The target is a carboxymuconolactone decarboxylase-like domain-containing protein from Alphaproteobacteria.

Target sequence: MTSEALHTDTYARGKALSEQVNPGMEEALQARYDALVPGLSRTIVDVAYGQFYTRGTVDEKTRLLATVAALAALGGQTRPQLKVNVASARAVGATREEISEIIFQMALYGGLPSMINALNAAIEVFEAEEAADG

Starting minibinder sequence: SKKNGEPNAMLVYELQYFANRGMDLVRKHPTLENVKMIRGKAQYLFKTFPEEGNIMEEDLDLNDEIKKELLDFLQEAEDEILQ

In silico complex, binder last:
């Protein structure tokens, strides 16, 4: 995609994606935050969805693995986000082995305790069982 | 709340993203293996986070809605596979 194409109609592109994966999100954010922070909801849709997630250079699996790596290295309060992103990575075809290897290598940047905590979080997601009545 | 976890303002939208990607996987590859994988993760995530206090109170209804939509979809997909 050309530089000009990347910056044309980014809100329309962002809204299309956000309604596909997060229907109703912009309106909910607007109702909650925009009176305090004007433009917050539109900026999230326009920038995050229309300019970051739609760039196309990196496929979705690769982006989600990169997100898992970042969250594993950050550690601490990112544990819930790490678990959800591990599950999303699985849903788009990443294997347990690929996810575990990515997390393991983050010890180089986030330290061994953070890496082990991240592996334990991923294991909880990998071993989640179908509820008996569900 | 049941735990001292700090709520995360955007977590419900990441859960929604997961639910949509899970449904898309099952639409594209309707196998019992994929249904079970997505259902297992959904049951874990949508139960654990509210119990640990990770979902903002304002987002609890949306969390319940996403969970119901995903589980209903998975049940319908499983029923069709088993026909």
């Amino acid at each position: 995609m050309t530089s000009e194409a990347l910056h044309t109609d980014t809100y329309a592109r962002g809204k299309a994606l956000s309604e596909q994966v997060n229907p109703g999100m912009e309106e909910a954010l607007q109702a909650r935050y925009d009176a305090l922070v004007p433009g917050l909801s539109r900026t999230i849709v326009d920038v995050a969805y229309g300019q970051f997630y739609t760039r196309g250079t990196v496929d979705e699996k690769t982006r989600l693995l990169a997100t898992v790596a970042a969250l594993a290295a950050l550690g601490g309060q990112t544990r819930p986000q790490l678990k959800v992103n591990v599950a999303s990575a699985r849903a788009v075809g990443a294997t347990r082995e690929e996810i575990s290897e990515i997390i393991f290598q983050m010890a180089l940047y986030g330290g061994l305790p953070s890496m082990i905590n991240a592996l334990n979080a991923a294991i909880e997601v990998f071993e989640a069982e179908e509820a008996a009545d569900g | 709340s049941k735990k001292n976890g700090e709520p995360n303002a955007m977590l419900v939208y990441e859960l929604q993203y997961f639910a949509n990607r899970g449904m898309d996987l099952v639409r594209k590859h309707p196998t019992l293996e994929n249904v079970k994988m997505i259902r297992g993760k959904a049951q874990y995530l949508f139960k654990t986070f509210p119990e640990e206090g990770n979902i903002m109170e304002e987002d609890l209804d949306l969390n319940d809605e996403i969970k119901k939509e995903l589980l209903d979809f998975l049940q319908e997909a499983e029923d069709e596979i088993l026909q």

All structures and binding effects described here are predictions from modelled interfaces, not measurements.

The first candidate applies E6S+I38E to the starting design, the initial incumbent. Binder Glu6, in a loop, grazes target Gln77, and Ile38, in binder helix 2, rests against target Ala91. The variant's predicted affinity sinks far below the incumbent's. No reliable binding arrangement emerges. Placing a carboxylate against a nonpolar methyl group is a plausible cause, although the two replacements are not separated.

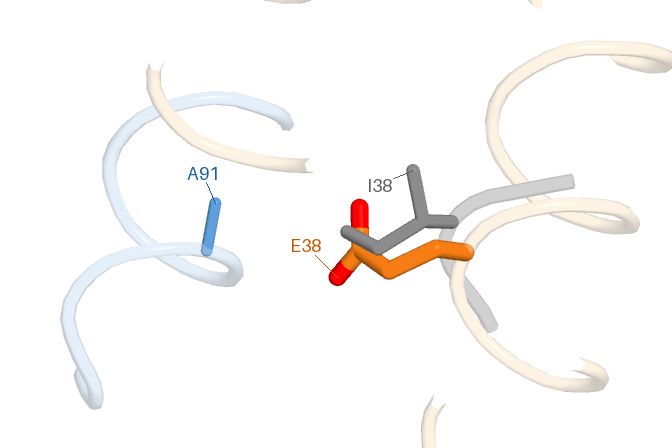
I38E overlaid on the incumbent's pose near target Ala91, with the old side chain gray, the new one orange and the target blue. Dashes in these pictures mark polar contacts in a single prediction; the description keeps to bonds found in a majority of the models.

L15D alters a leucine in binder helix 1 that contacts target Val84. When placed in the incumbent, it shifts predicted binding very unfavorably. The binder can no longer be positioned with confidence. Aspartate probably both removes a hydrophobic contact and brings a charge to a site where shedding water is costly.

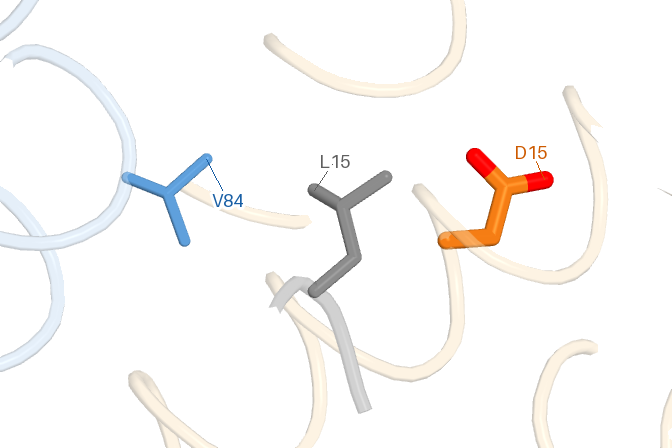
L15D overlaid on the incumbent's pose beside target Val84.

E6N+E58D replaces two binder glutamates: Glu6, at the edge of target Gln77, and Glu58, which reaches from helix 3 to target Arg32. Following these replacements, the target is expected to be bound far worse than by the incumbent. The modelled complex is too uncertain to interpret. Aspartate keeps the charge but may be too short to engage the arginine, though binder position 6 could also be responsible.

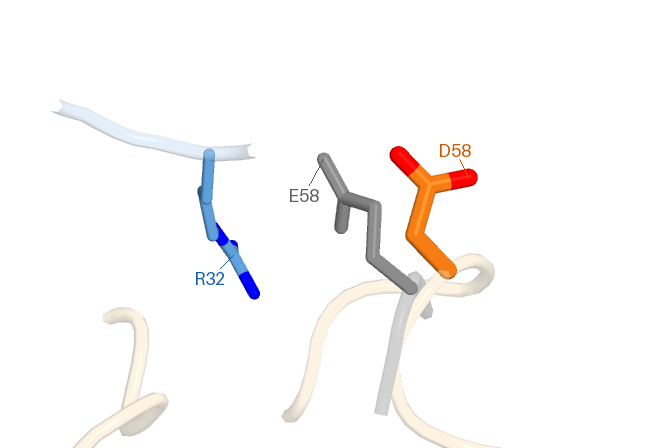
E58D shown with target Arg32.

M37H+Q43N modifies binder helix 2, where Met37 lies against target Arg90 and Gln43 brushes target Ala131 and Gly134. Should both replacements be made, recognition of the target is predicted to improve, and this candidate becomes the incumbent. Binder His37 contacts target Glu129 and hydrogen-bonds to Glu130, which also gains a salt bridge from binder Lys36. Binder Asn43 stays peripheral, while Ile38 and Lys41 lose their packing against target Ala91 and Arg90, respectively. Better polar pairing with the acidic patch likely outweighs those losses.

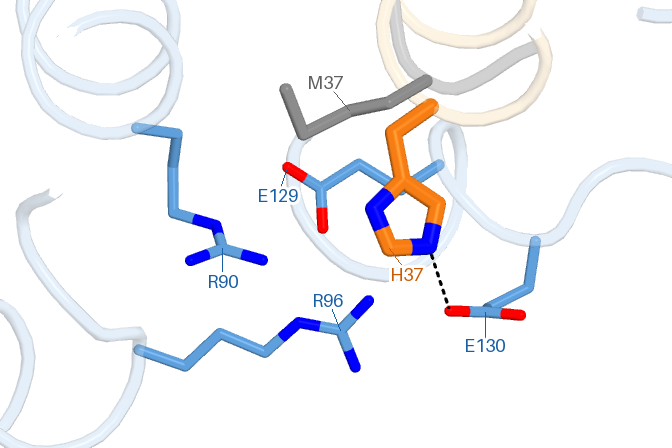
M37H among target Arg90, Arg96, Glu129 and Glu130.

N43H+M56L involves two marginal binder residues: Asn43, near target Asp133 and Gly134, and the loop residue Met56, near target Arg32 and Tyr33. The variant's computed affinity falls far below that of the incumbent. No dependable pose results, and the faint original contacts do not explain so large an effect.

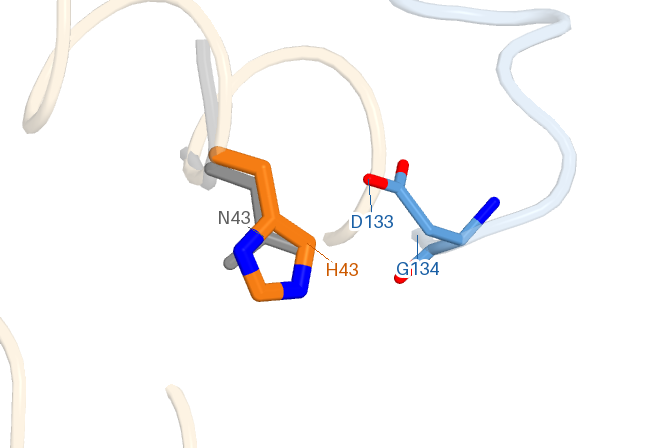
N43H superimposed on the incumbent near target Asp133 and Gly134.

F18G+K36F exchanges binder Phe18, which extends from helix 1 onto target Ala87, and binder Lys36, the salt-bridge partner of target Glu130. Introduced into the incumbent, the pair gives a large unfavorable shift in modelled binding. The binder's placement becomes uncertain. Glycine removes an aromatic surface and may loosen the helix, while phenylalanine cannot form the salt bridge, so either could account for the loss.

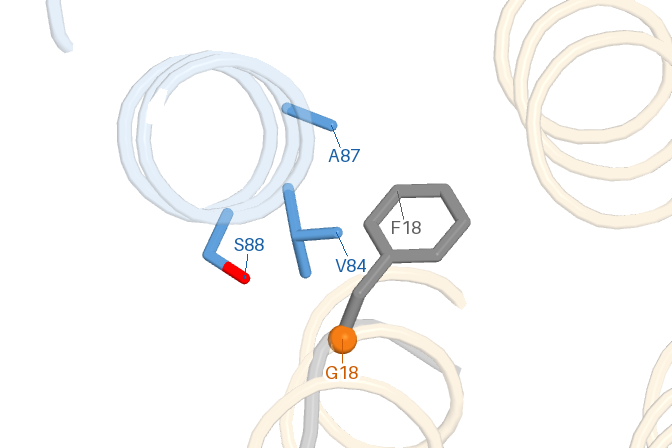
F18G superimposed on the incumbent beside target Val84, Ala87 and Ser88.

N20R replaces an asparagine in binder helix 1 that hydrogen-bonds to the backbone of target Val21. Following N20R, the target is predicted to be bound better than by the incumbent, and the replacement is carried forward. The arginine lies along target Val21 and hydrogen-bonds to the backbone of target Gln20. In this setting, its length may help by providing nonpolar contact while still delivering a hydrogen-bond donor.

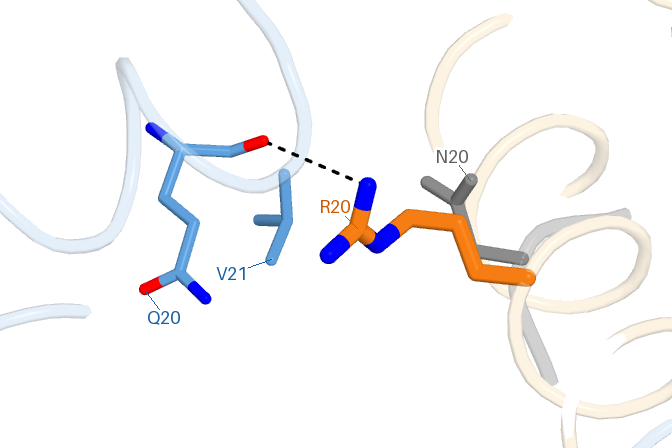
N20R with target Gln20 and Val21.

N8Q+L15P changes binder Asn8, a loop residue now only skimming target Gln81, and binder Leu15, which covers target Val84. Should these be made, modelled recognition deteriorates severely. No trustworthy complex is obtained. Proline lacks the backbone amide hydrogen that a helix uses and probably distorts helix 1. Together with L15D, this suggests that the leucine matters, although N8Q is not tested alone.

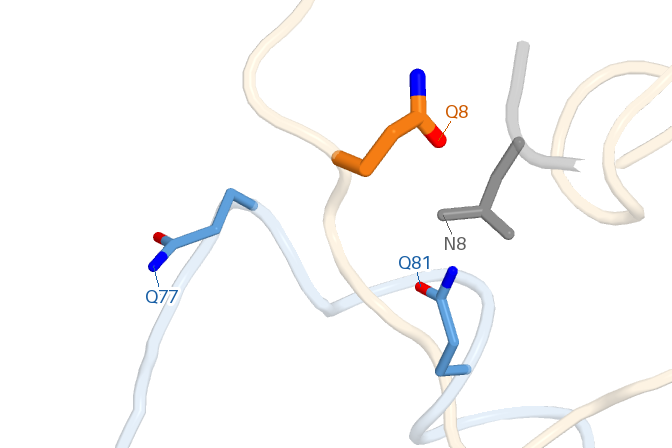
N8Q laid onto the incumbent's pose near target Gln77 and Gln81.

H37M restores methionine where binder His37 contacts target Glu129 and hydrogen-bonds to Glu130. The variant's predicted affinity drops below the incumbent's. The methionine returns to target Arg90, and Glu130 loses both the hydrogen bond and its salt bridge with binder Lys36. Because binder Asn43 remains, this comparison isolates a benefit of histidine, probably its engagement of the acidic patch.

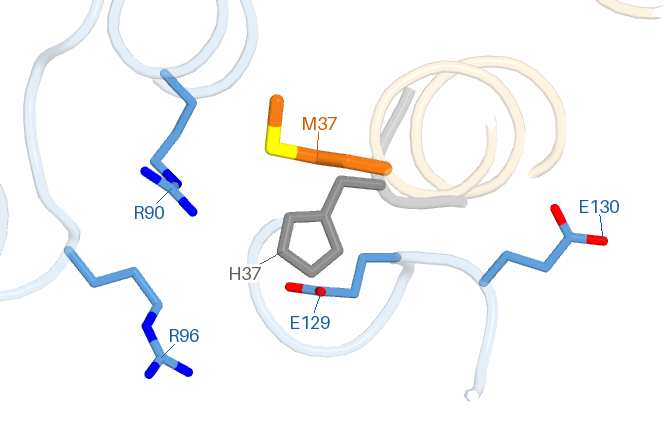
H37M with target Arg90, Arg96, Glu129 and Glu130.

In Y44I+E58D, the outgoing Tyr44 of binder helix 2 hydrogen-bonds to target Lys83 and Glu124 and leans on Lys83 and Ala128, while binder Glu58 forms a salt bridge with target Arg32. Placed in the incumbent, the pair shifts computed binding sharply for the worse. The resulting pose is unreliable. Isoleucine has neither the reach nor the hydroxyl of tyrosine, but E58D also appears in an earlier large loss, so the cause remains ambiguous.

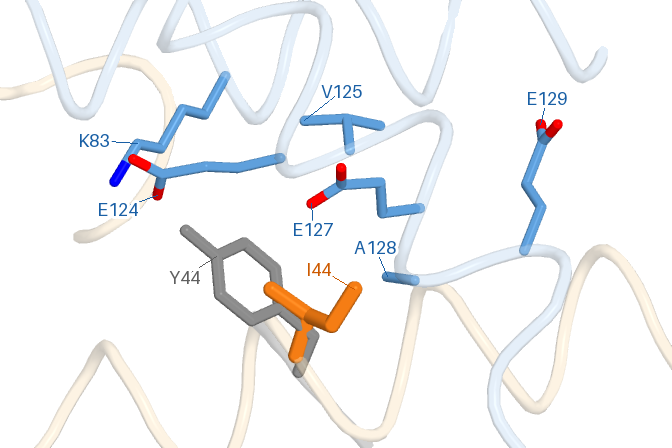
Y44I laid onto the incumbent's pose among target Lys83, Glu124, Val125 and Ala128.

R39A+K41H replaces two basic residues of binder helix 2. Arg39 forms a salt bridge with target Asp133, and Lys41 forms one with target Glu129 while touching target Ala87 and Val125 and lying near the like-charged Arg90. Following the change, the target is expected to be bound worse than by the incumbent. Binder His41 keeps the packing and hydrogen-bonds to target Glu129 and the Val125 backbone, but binder Ala39 has no stable partner. The new hydrogen bonds apparently do not repay the loss of the charge pairs.

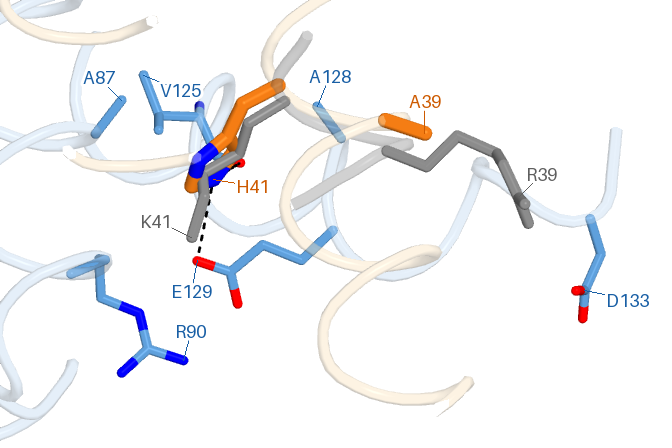
R39A+K41H with target Ala87, Arg90, Val125, Glu129 and Asp133.

M10D+K36G affects Met10 of binder helix 1, which contacts target Leu29, and binder Lys36, paired with target Glu130. Should both be made, predicted recognition deteriorates greatly. The binder finds no convincing position. An acid facing leucine and a helical glycine in place of a salt bridge are both plausible liabilities.

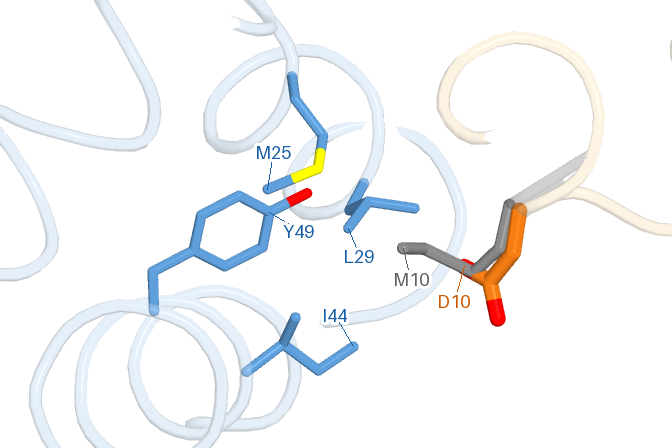
M10D overlaid on the incumbent's pose among target Met25, Leu29, Ile44 and Tyr49.

Y17W+N54L replaces Tyr17 of binder helix 1, which hydrogen-bonds to target Glu60 and Arg63 and touches Leu64 and Ser88, and binder Asn54, a loop residue against target Pro80. The variant's predicted affinity rises above the incumbent's, and both replacements are retained. Binder Trp17 meets a different surface, formed by target Leu17, Val21, Tyr49 and Tyr53. Binder Leu54 stays on target Pro80, while binder Met10 and Arg21 gain contacts with target Ile44 and Leu64, respectively. Added hydrophobic burial probably outweighs the lost hydrogen bonds, though either replacement may contribute.

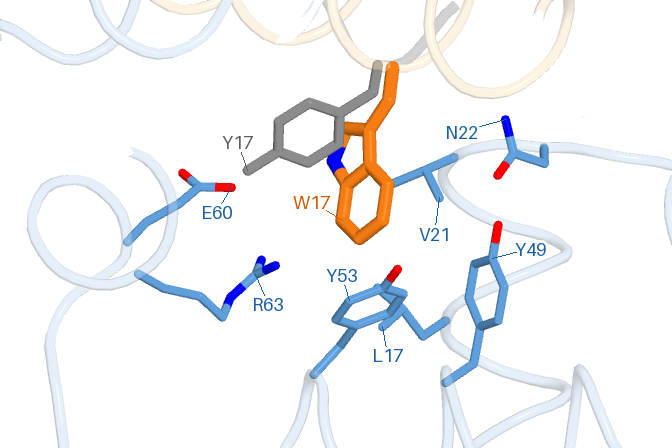
Y17W among target Leu17, Val21, Tyr49, Tyr53, Glu60 and Arg63.

W17S+H37M removes binder Trp17 from that hydrophobic cluster and binder His37 from target Glu129 and Glu130. In the incumbent, the combination shifts predicted binding unfavorably. The serine only grazes target Asn22 and Ser88, the methionine again turns to target Arg90, and binder Lys36 loses its salt bridge. Losing the indole is likely costly, but H37M is unfavorable alone, so the share due to W17S is unknown.

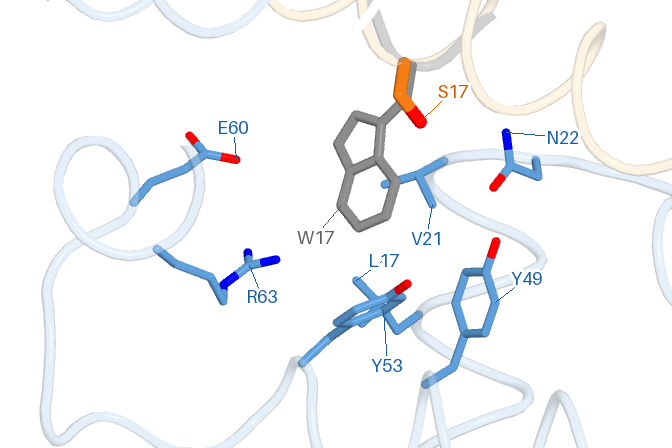
W17S with target Leu17, Val21, Asn22, Tyr49 and Tyr53.

L11P changes a leucine near the start of binder helix 1 that sits against target Pro80 and Gln81. Following L11P, the target is predicted to be bound far more weakly than by the incumbent. Proline makes no lasting contact. Nearby, binder Ala9 leaves target Tyr33, and binder Met10 moves from target Leu29 and Ile44 to Gln81. The spread of these changes suggests that the whole segment is displaced.

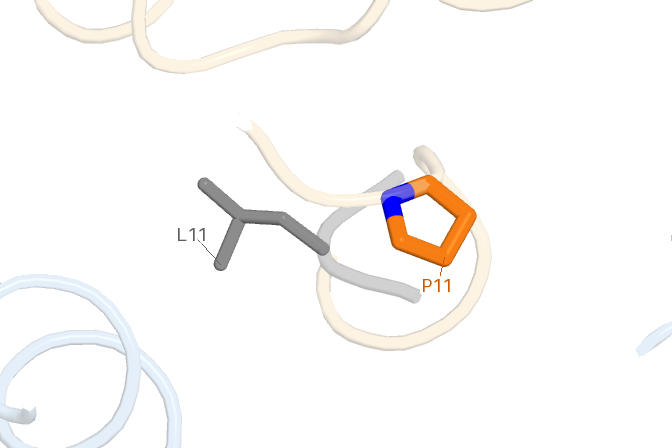
L11P, with the incumbent binder laid onto the candidate's pose.

L11V+H37Y revisits binder Leu11, on target Pro80 and Gln81, and binder His37, on target Glu129 and Glu130. Should this pair be introduced, recognition is expected to deteriorate. The shorter valine scarcely reaches target Gln81. The tyrosine hydrogen-bonds to target Arg90 and still touches Glu129, but Glu130 loses its bonds to binder positions 36 and 37. Thinner packing and a less engaged acidic patch may both contribute.

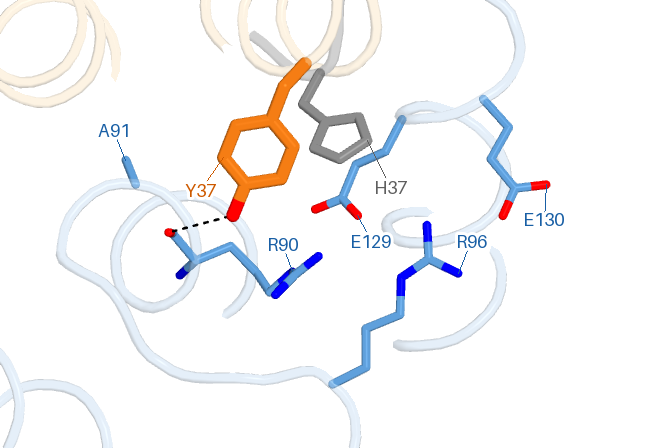
H37Y among target Arg90, Ala91, Arg96, Glu129 and Glu130.

R20N restores asparagine at binder Arg20, which in the incumbent simply lies against target Val21. The variant's predicted affinity stays about level with that of the incumbent, which is kept. The asparagine regains its hydrogen bond to the target Val21 backbone. Binder Trp17 trades contact with target Tyr53 for a hydrogen bond to Asn22, and binder Met10 leaves target Ile44. These changes may offset one another, and the earlier advantage of arginine seems to depend on its surroundings.

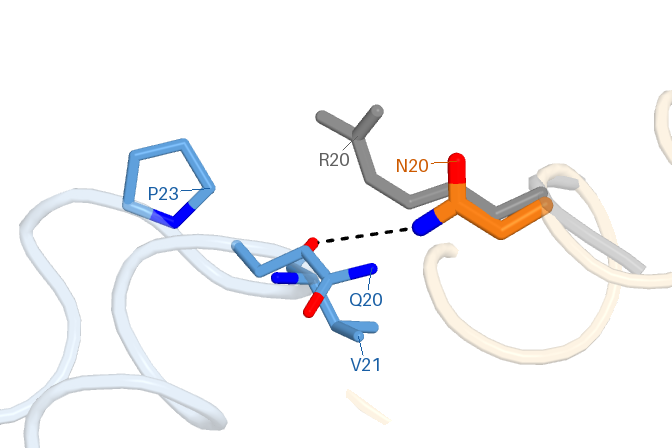
R20N with target Gln20, Val21 and Pro23.

The best design overall carries Y17W+N20R+M37H+Q43N+N54L. It is predicted to bind far better than the starting design, and its interface is modelled with confidence.

Final sequence: SKKNGEPNAMLVYELQWFARRGMDLVRKHPTLENVKHIRGKANYLFKTFPEEGLIMEEDLDLNDEIKKELLDFLQEAEDEILQ

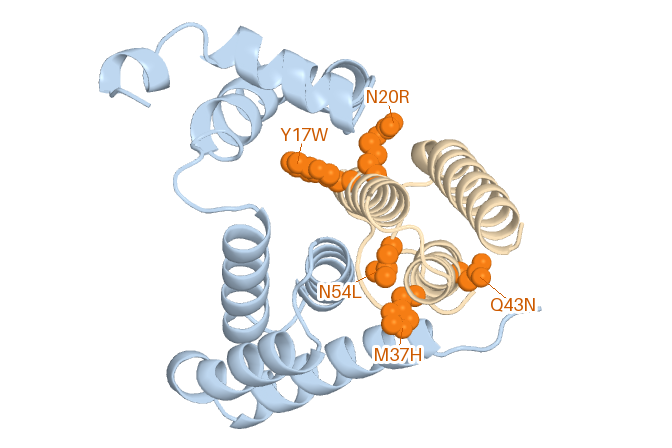
The final complex, with the target pale blue, the binder pale orange and the side chains that differ from the start as orange spheres.

Against this target, the predictions favor an intact binder helix 1 with large hydrophobic side chains. The clearest cases are Leu11, on target Pro80 and Gln81, and Leu15, on target Val84. Paired replacements also support binder Met10 against target Leu29 and Ile44, binder Phe18 against target Ala87, and binder Trp17 in the cluster of target Leu17, Val21, Tyr49 and Tyr53. In the final setting, binder position 20 accepts arginine or asparagine about equally.

On binder helix 2, the predictions favor positive charges and hydrogen-bond donors facing the target's acidic C-terminal region. His37 has the most direct support, and it engages target Glu130 together with binder Lys36. Less direct evidence favors binder Arg39 and Lys41 opposite target Asp133 and Glu129, binder Tyr44 between target Lys83 and Glu124, and, on helix 3, a full-length Glu58 opposite target Arg32. The predictions disfavor acids at nonpolar contacts, proline or glycine in the contacting helices, and replacements that shorten a packing side chain or give up a salt bridge to the acidic region.